A nanobody against a plasmid stabilization protein

A protein surface that mixes exposed hydrocarbon with negative charge poses a double problem. A binder must shield the nonpolar side chains from water, while giving a new partner to any carboxylate it covers along the way. The largely helical site considered here, on a plasmid stabilization protein from Niveispirillum, is such a surface, with tryptophan and leucines lying among glutamates and aspartates.

The target sequence is: MASYEFSALAEEDALDIWCHIAADRPLAADRMLSRIHQAATRCAAFPGLGRRRLELSDDARVLPVDSYLLIYHAVPTGIIIDRILHAARDIDTEFSE

The starting nanobody is: QVQLQESGGGLVQAGGSLRLSCAASGRTDSPFLMAWFRQTPGKEREFVAAIQWSSGRTLYADSVKGRLTISRGNAKNTVSLQMNVLKPDDTAVYYCAASYVEGGDTRLYWGQGTQVTVSS

Predicted complex (target, then binder):
């Protein structure tokens, strides 16, 4: 019933993440991609799982997945994944909650 | 069941070229990405290049940038690796890989490999 969909930018993010890891560890790269898809499935089932990030948009939510952040919003059919960013990017405002 | 079949390997002199091809069969949908890896005896499998199916975006290992080119082939679910200015260090078994997404998970499939030998 509930589903997730990657935006065009999130698809590019996923490829970047896969290739970055695969440069050294190809099986780990695919496992990381699997963890991202599994987290997206959980967020589609429970859209409130990630923390709200009103600075990004009225409906943006963020869920950590290992060293990455899954940024998404709810839609009637589930969620849309907007971005998948490395946690070391500028996220200092989220962590001050 | 997904099956990947590589072709195009062989013996070539340094500075030469080869074109590898890989076809994925067994599914009607397209993979999320297809990639090439290579392996020399006694070493771990090394990433070479990947292509994201939806966008056609490509990424390469630093060791092969400017010499190797990954592209989607004309036939369904095929990928090619054009290998130019080959060096003896490029000698390896080259493996095709495809990652498919279904039901909130991924699965990585591997071909059986094709040998590339670059003589000096």
């Amino acid at each position: 019933m509930a589903s997730y969909e990657f935006s065009a930018l999130a698809e590019e993010d996923a490829l970047d993440i896969w290739c970055h890891i695969a440069a050294d560890r190809p099986l780990a790269a695919d496992r990381m991609l699997s963890r991202i898809h599994q987290a997206a499935t959980r967020c589609a089932a429970f859209p409130g799982l990630g923390r709200r990030r009103l600075e990004l948009s009225d409906d943006a939510r963020v869920l950590p997945v290992d060293s990455y952040l899954l940024i998404y919003h709810a839609v009637p059919t589930g969620i849309i994944i907007d971005r998948i960013l490395h946690a070391a990017r500028d996220i200092d405002t989220e962590f001050s909650e | 069941q997904v099956q990947l079949q590589e072709s195009g390997g062989g013996l070539v002199q340094a500075g030469g070229s080869l074109r590898l091809s890989c076809a994925a069969s067994g599914r009607t949908d397209s993979p999320f990405l297809m990639a090439w890896f290579r392996q020399t005896p006694g070493k771990e499998r090394e990433f070479v290049a990947a292509i994201q199916w939806s966008s056609g975006r490509t990424l390469y290992a630093d060791s092969v940038k400017g010499r190797l080119t990954i592209s989607r082939g004309n036939a369904k679910n095929t990928v090619s690796l054009q290998m130019n200015v080959l060096k003896p260090d490029d000698t390896a078994v080259y493996y095709c890989a495809a990652s498919y997404v279904e039901g909130g998970d991924t699965r990585l499939y591997w071909g059986q490999g094709t040998q590339v030998t670059v003589s000096s």

Residues are numbered sequentially along each chain, without an antibody numbering scheme. All structures and changes in binding come from a model that evaluates predicted interfaces, and none is measured. Each mutant is built on, and compared with, the best design so far, called the reference.

At the outset, the binder's CDR1 and framework cover the target's Trp18 and its neighbors. CDR2 faces the target's Glu11, Glu12, Leu15 and Asp16, while CDR3 follows the target helix from Asp30 to Gln38.

The first mutant combines two CDR3 mutations, Val101 to Ala and Arg107 to Ser. The valine rests against the target's His37, and the arginine only grazes its Asp30. The predicted effect is negative. Ala101 hardly reaches His37, and Ser107 remains marginal to Asp30. Lost nonpolar contact is a plausible cause, although the paired mutations cannot be separated.

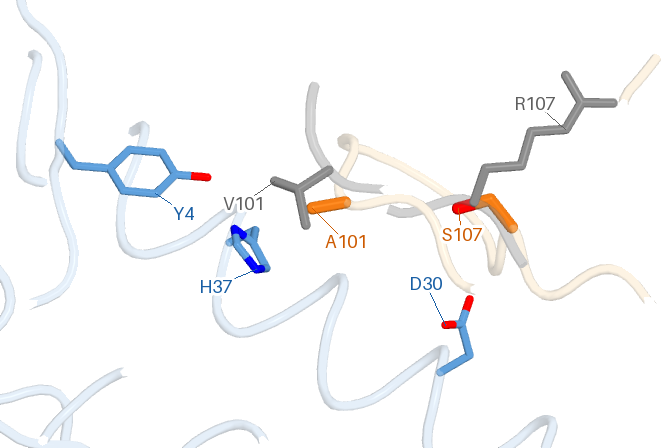
Val101 to Ala and Arg107 to Ser near the target's Tyr4, Asp30 and His37, with old side chains gray, new ones orange and target residues blue. The close-ups each come from a single predicted structure, whose polar contacts are dashed; some don't hold up in repeat predictions, and the text doesn't count them.

In CDR2, Ser54 to Asp replaces a hydroxyl that hydrogen-bonds to the target's Glu11. This mutant underperforms severely in silico, and the model cannot place it reliably on the target. A hydrogen-bond donor has become a carboxylate next to another carboxylate, so repulsion is a likely explanation.

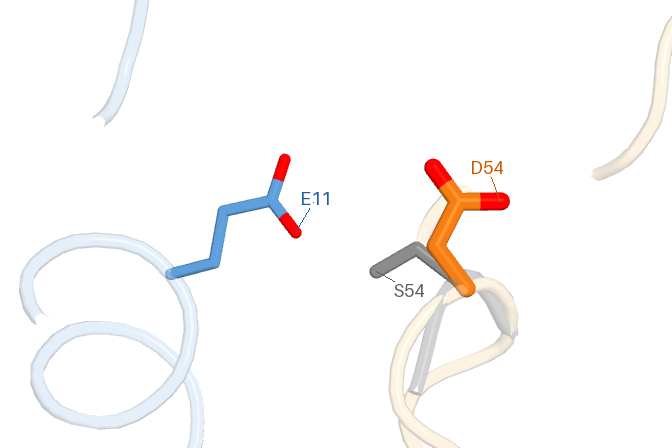
Ser54 to Asp beside the target's Glu11, with the mutant overlaid on the reference pose.

Val101 to Ser changes only the CDR3 residue that leans on the target's His37. By the score it is far inferior, and no dependable binding geometry emerges. Serine is smaller and more polar than valine, and may be a poor cover for the histidine ring.

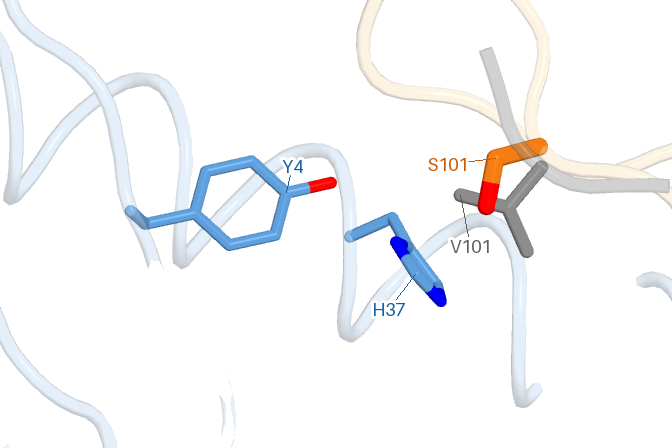
Val101 to Ser with the target's Tyr4 and His37.

Val101 to His puts a larger side chain at the same contact with the target's His37. The predicted effect is strongly negative, and the pose is again uncertain. Added size does not stand in for valine, which suggests that its compact, branched, nonpolar shape matters.

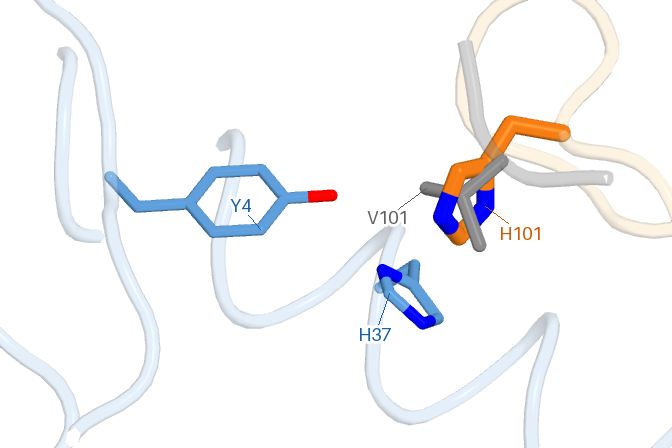
Val101 to His with the target's Tyr4 and His37.

Leu59 to Lys alters a CDR2 residue lying across the target's Leu15 and Cys19. The mutant outperforms the reference in silico and takes its place. Lys59 keeps those contacts and adds a salt bridge to the target's Asp16. Lysine probably suits this border between nonpolar and acidic surface because its methylene chain can do leucine's work while its amine reaches the carboxylate.

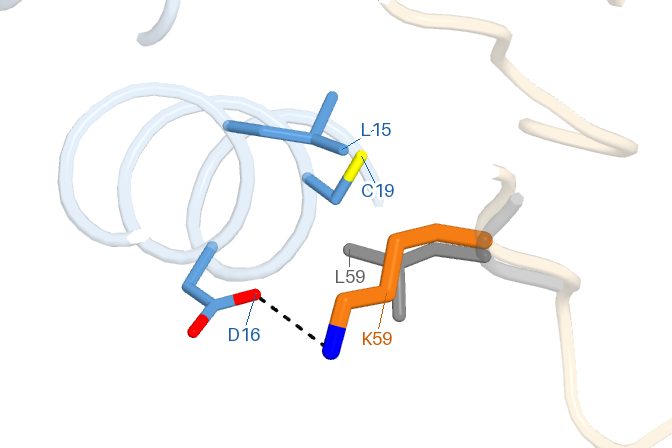
Leu59 to Lys with the target's Leu15, Asp16 and Cys19.

With Lys59 in place, Val101 to Asp is paired with Leu108 to Met in CDR3. Val101 meets the target's His37, while Leu108 lies against its Asp30 and hydrogen-bonds to it through the backbone. The pair is inferior by the score. Met108 preserves the Asp30 interactions and reaches the target's Trp18, but Asp101 only brushes its Tyr4 and His37. Losing valine again may be the cost, though the contacts do not explain why this mutant suffers less than those with serine or histidine.

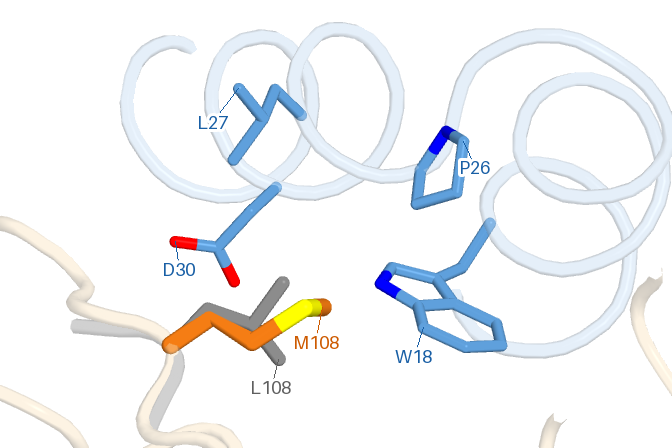
Leu108 to Met with the target's Trp18, Pro26, Leu27 and Asp30.

Another mutant combines Leu33 to Ala in CDR1 with Arg57 to Ala in CDR2. The binder's Leu33 sits against the target's Trp18, and in the current reference Arg57 lies along the target's Glu12, forming a salt bridge. The predicted effect is large and negative. Both alanines are left with only glancing contacts. The binder's Phe47 slips from the target's Trp18 and Ala22 toward Ala23, and its Gly104 exchanges a backbone bond with the target's Gln38 for one with Ser34. Either truncation, or both, could be unsettling the interface.

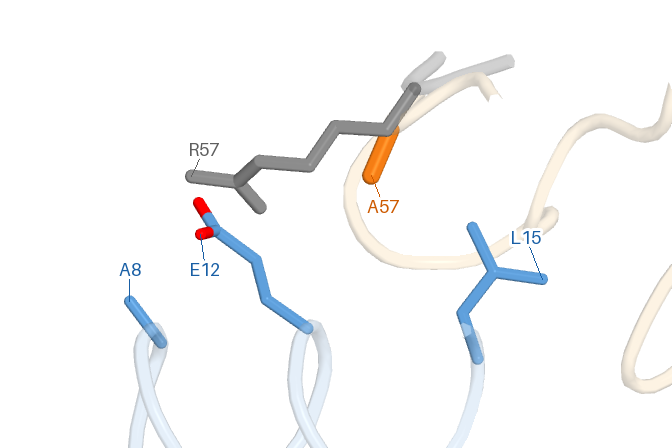
Arg57 to Ala with the target's Ala8, Glu12 and Leu15.

Ser54 to Leu offers a nonpolar side chain where the binder hydrogen-bonds to the target's Glu11. It underperforms in silico. Leu54 finds no lasting contact, and Phe47 loses the target's Ala22, although CDR3 gains contacts with the target's Ser34 and Pro26. Neither leucine nor aspartate can ordinarily donate a side-chain hydrogen bond, so both results point to the value of serine's hydroxyl.

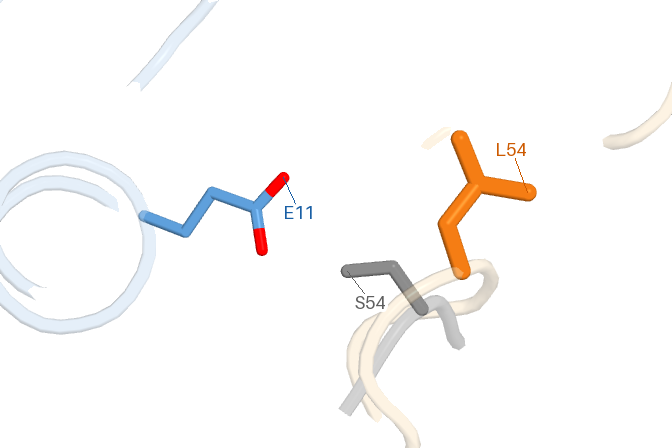
Ser54 to Leu beside the target's Glu11.

Arg107 to Lys swaps cations at a CDR3 position that scarcely meets the target's Asp30. The predicted effect is neutral, and arginine stays. Lysine is just as peripheral, so there is apparently little interaction to gain or lose.

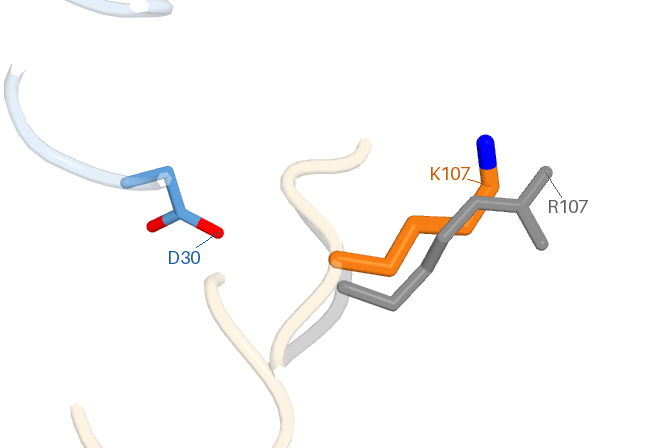
Arg107 to Lys near the target's Asp30.

Lys59 to Arg makes the reverse swap, at the residue that covers the target's Leu15 and Cys19 and pairs with its Asp16. This mutant is superior by the score and becomes the reference. Arg59 retains those interactions and also forms a salt bridge with the target's Glu12. Its broad guanidinium group probably helps by spanning acids one helical turn apart.

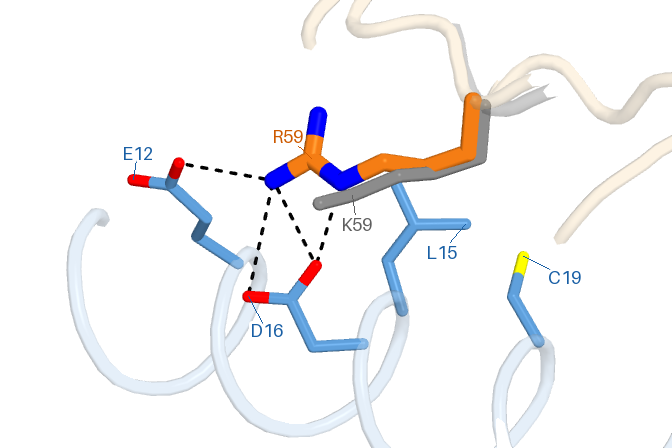
Lys59 to Arg with the target's Glu12, Leu15, Asp16 and Cys19.

Gln52 to Lys, together with Arg59 to Leu, relocates a positive charge within CDR2. Gln52 touches the target's Glu11 and Leu15 and hydrogen-bonds to the Glu11 backbone, while Arg59 bridges its Glu12 and Asp16. The mutant underperforms by a wide margin in silico, with no trustworthy pose. Leucine gives up the salt bridges, but the starting design docks with Leu59, so Lys52 may share the blame. A nearby acid does not guarantee that a cation will fit.

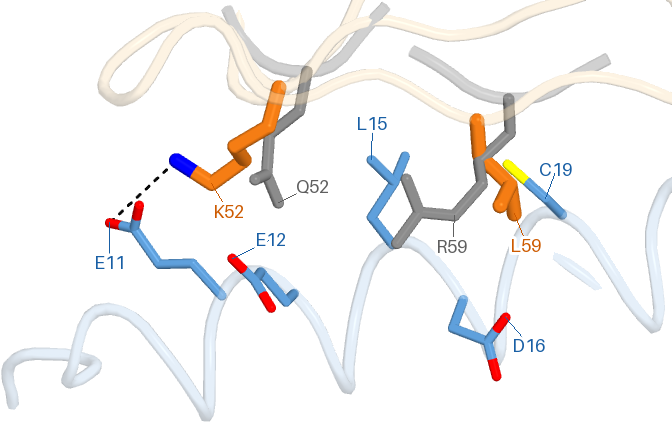
Gln52 to Lys and Arg59 to Leu with the target's Glu11, Glu12, Leu15, Asp16 and Cys19.

Arg57 to Lys changes the binder's other salt-bridge partner for the target's Glu12. By the score the two designs are about equal, and Arg57 is retained. Lysine lies along Glu12 and pairs with it as arginine does, suggesting that either long cation serves here.

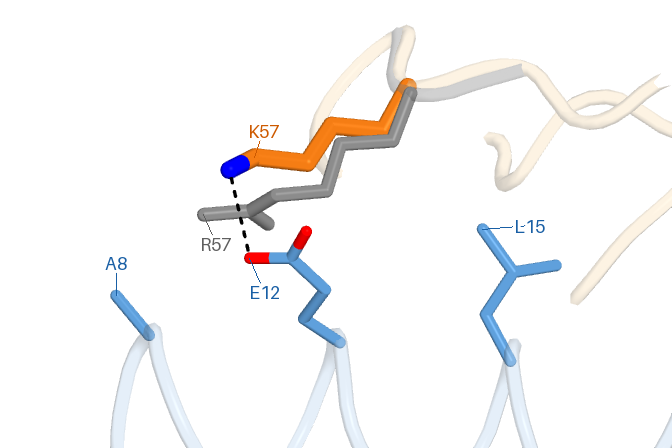
Arg57 to Lys with the target's Ala8, Glu12 and Leu15.

Gly104 to Ser and Asp105 to Gly change neighboring CDR3 residues. Gly104 makes a backbone-to-backbone hydrogen bond with the target's Gln38, and Asp105 hydrogen-bonds to its Ser34. The predicted effect is positive, and both mutations are carried forward. Ser104 keeps the backbone bond and nestles against the target's Gln38 and Thr41, while Gly105 makes only faint contact. Elsewhere, the binder's Thr106 gains a backbone bond to the target's Ser34, Phe32 reaches the target's Phe6, and Trp110 meets its Leu27. The loop may be settling more comfortably, though this mutant alone cannot show which mutation is responsible.

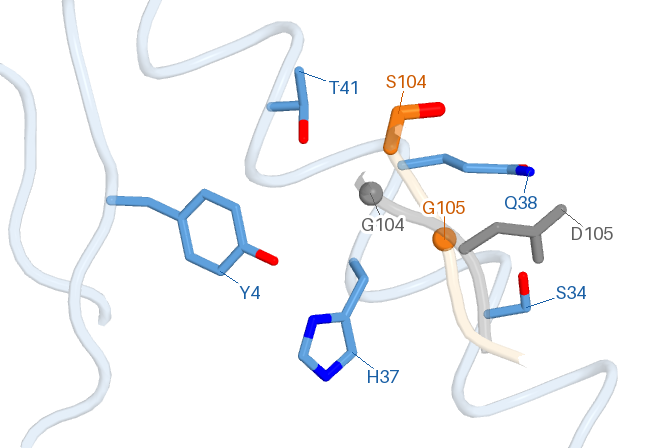
Gly104 to Ser and Asp105 to Gly with the target's Tyr4, Ser34, His37, Gln38 and Thr41.

Leu108 to Ile moves the branch point of a CDR3 side chain that rests on the target's Asp30, to which its backbone also bonds. The mutant ties with the reference in silico, so leucine remains. Both interactions survive, though the binder's Trp110 loses the target's Leu27. A bond made through the backbone would be expected to tolerate such a modest swap.

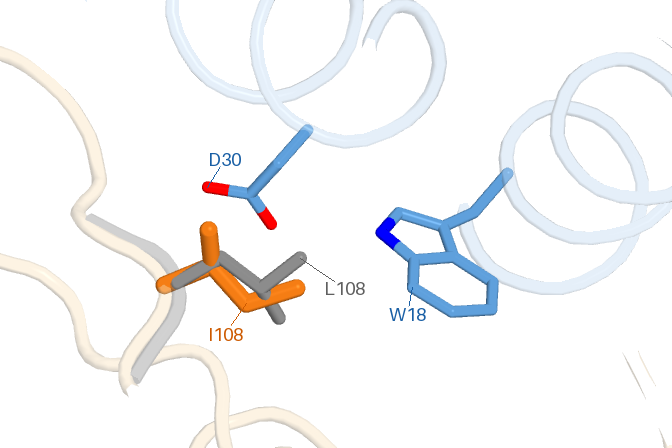
Leu108 to Ile with the target's Trp18 and Asp30.

Ser104 to Gly removes the side chain touching the target's Gln38 and Thr41, leaving Gly105 in place. The predicted effect is negligible, and the reference keeps serine. The side-chain contacts disappear, but the backbone bond to Gln38 persists. The earlier gain therefore seems to come mainly from Asp105 to Gly, perhaps through added flexibility or the removal of a negative charge.

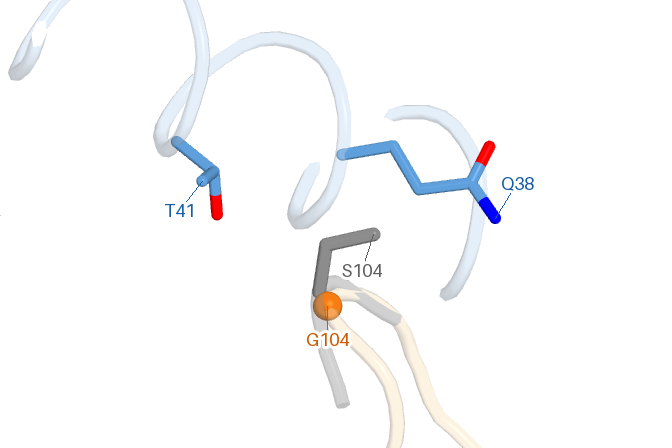
Ser104 to Gly with the target's Gln38 and Thr41.

Leu33 to Phe enlarges the binder's CDR1 residue that abuts the target's Trp18. It is markedly inferior by the score. The ring touches more of the target, namely Leu15, Trp18 and the target's own Leu33. However, the binder's Phe47 loses Ala22, Arg59 loses its salt bridge to Glu12, and Ser99 loses its hydrogen bond to Asp30. The extra bulk probably wedges the partners out of register, at a cost that the local contacts cannot repay.

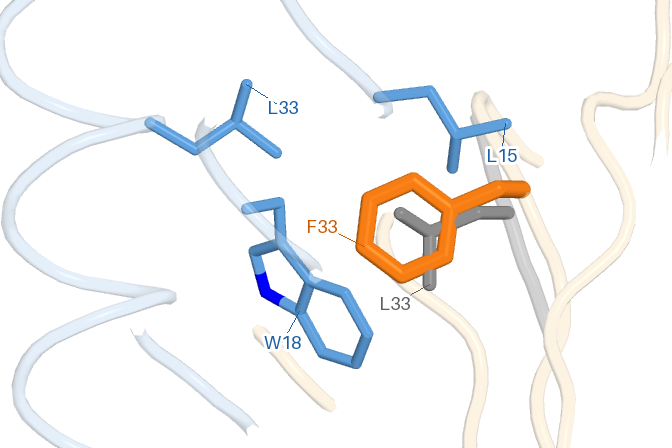
The binder's Leu33 to Phe with the target's Leu15, Trp18 and Leu33.

Arg59 to Pro is combined with Ser99 to Trp. Arg59 bridges the target's Glu12 and Asp16, and Ser99, in CDR3, hydrogen-bonds to its Asp30. The predicted effect is strongly negative. Pro59 still touches the target's Leu15 and Cys19 but forms no salt bridge, while Trp99 keeps a hydrogen bond to Asp30 and adds contact with the target's Trp18. The binder's Phe32 loses the target's Phe6 and Ala14, and Phe47 loses Ala22. Lost charge, backbone strain from proline and crowding by tryptophan could each contribute.

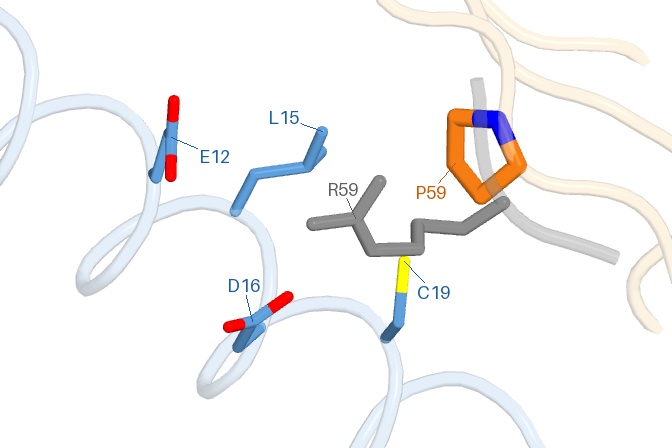
Arg59 to Pro with the target's Glu12, Leu15, Asp16 and Cys19.

The best design overall carries Leu59 to Arg, Gly104 to Ser and Asp105 to Gly. It is far superior to the starting nanobody by the score, and its interface is predicted with confidence.

Its sequence is: QVQLQESGGGLVQAGGSLRLSCAASGRTDSPFLMAWFRQTPGKEREFVAAIQWSSGRTRYADSVKGRLTISRGNAKNTVSLQMNVLKPDDTAVYYCAASYVEGSGTRLYWGQGTQVTVSS

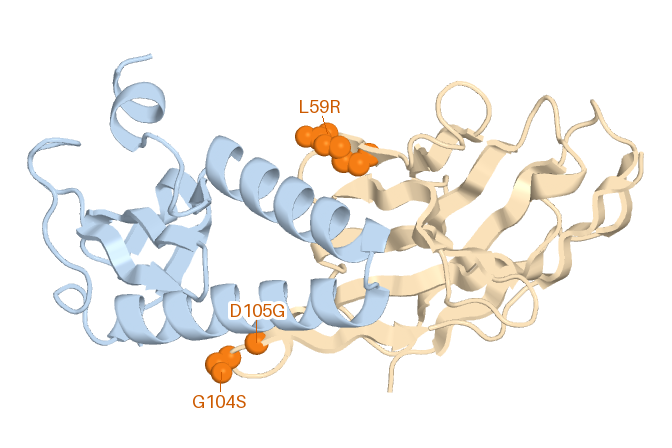
The whole final complex, with the target pale blue, the binder pale orange and side chains that differ from the start as orange spheres.

The predictions favor a close nonpolar fit around the target's Trp18, supplied by the binder's Leu33, Ala35, Phe37 and Phe47, with Phe32 covering the target's Phe6 and Ala14. Leucine is preferred to an aromatic ring at binder position 33. Against the target's Glu12 and Asp16 they favor long cations: arginine or lysine at 57, and especially arginine at 59, where the side chain also covers Leu15 and Cys19. The target's Glu11 is best served, among the designs compared, by the neutral donors Gln52 and Ser54.

Along the target helix from Asp30 to Gln38, the predictions favor hydrogen bonds from the binder's Ser99 and Thr106 and from its backbone at 104 and 108, with glycine at 105. Conservative swaps are tolerated at 104, 107 and 108. Valine is worth keeping at 101, since every mutant that replaces it fares worse, even though it is not among the final design's main contacts. The things to avoid are an acid facing the target's Glu11, loss of the cation at 59, and bulk near Trp18 that gains local contact by displacing the rest of the interface.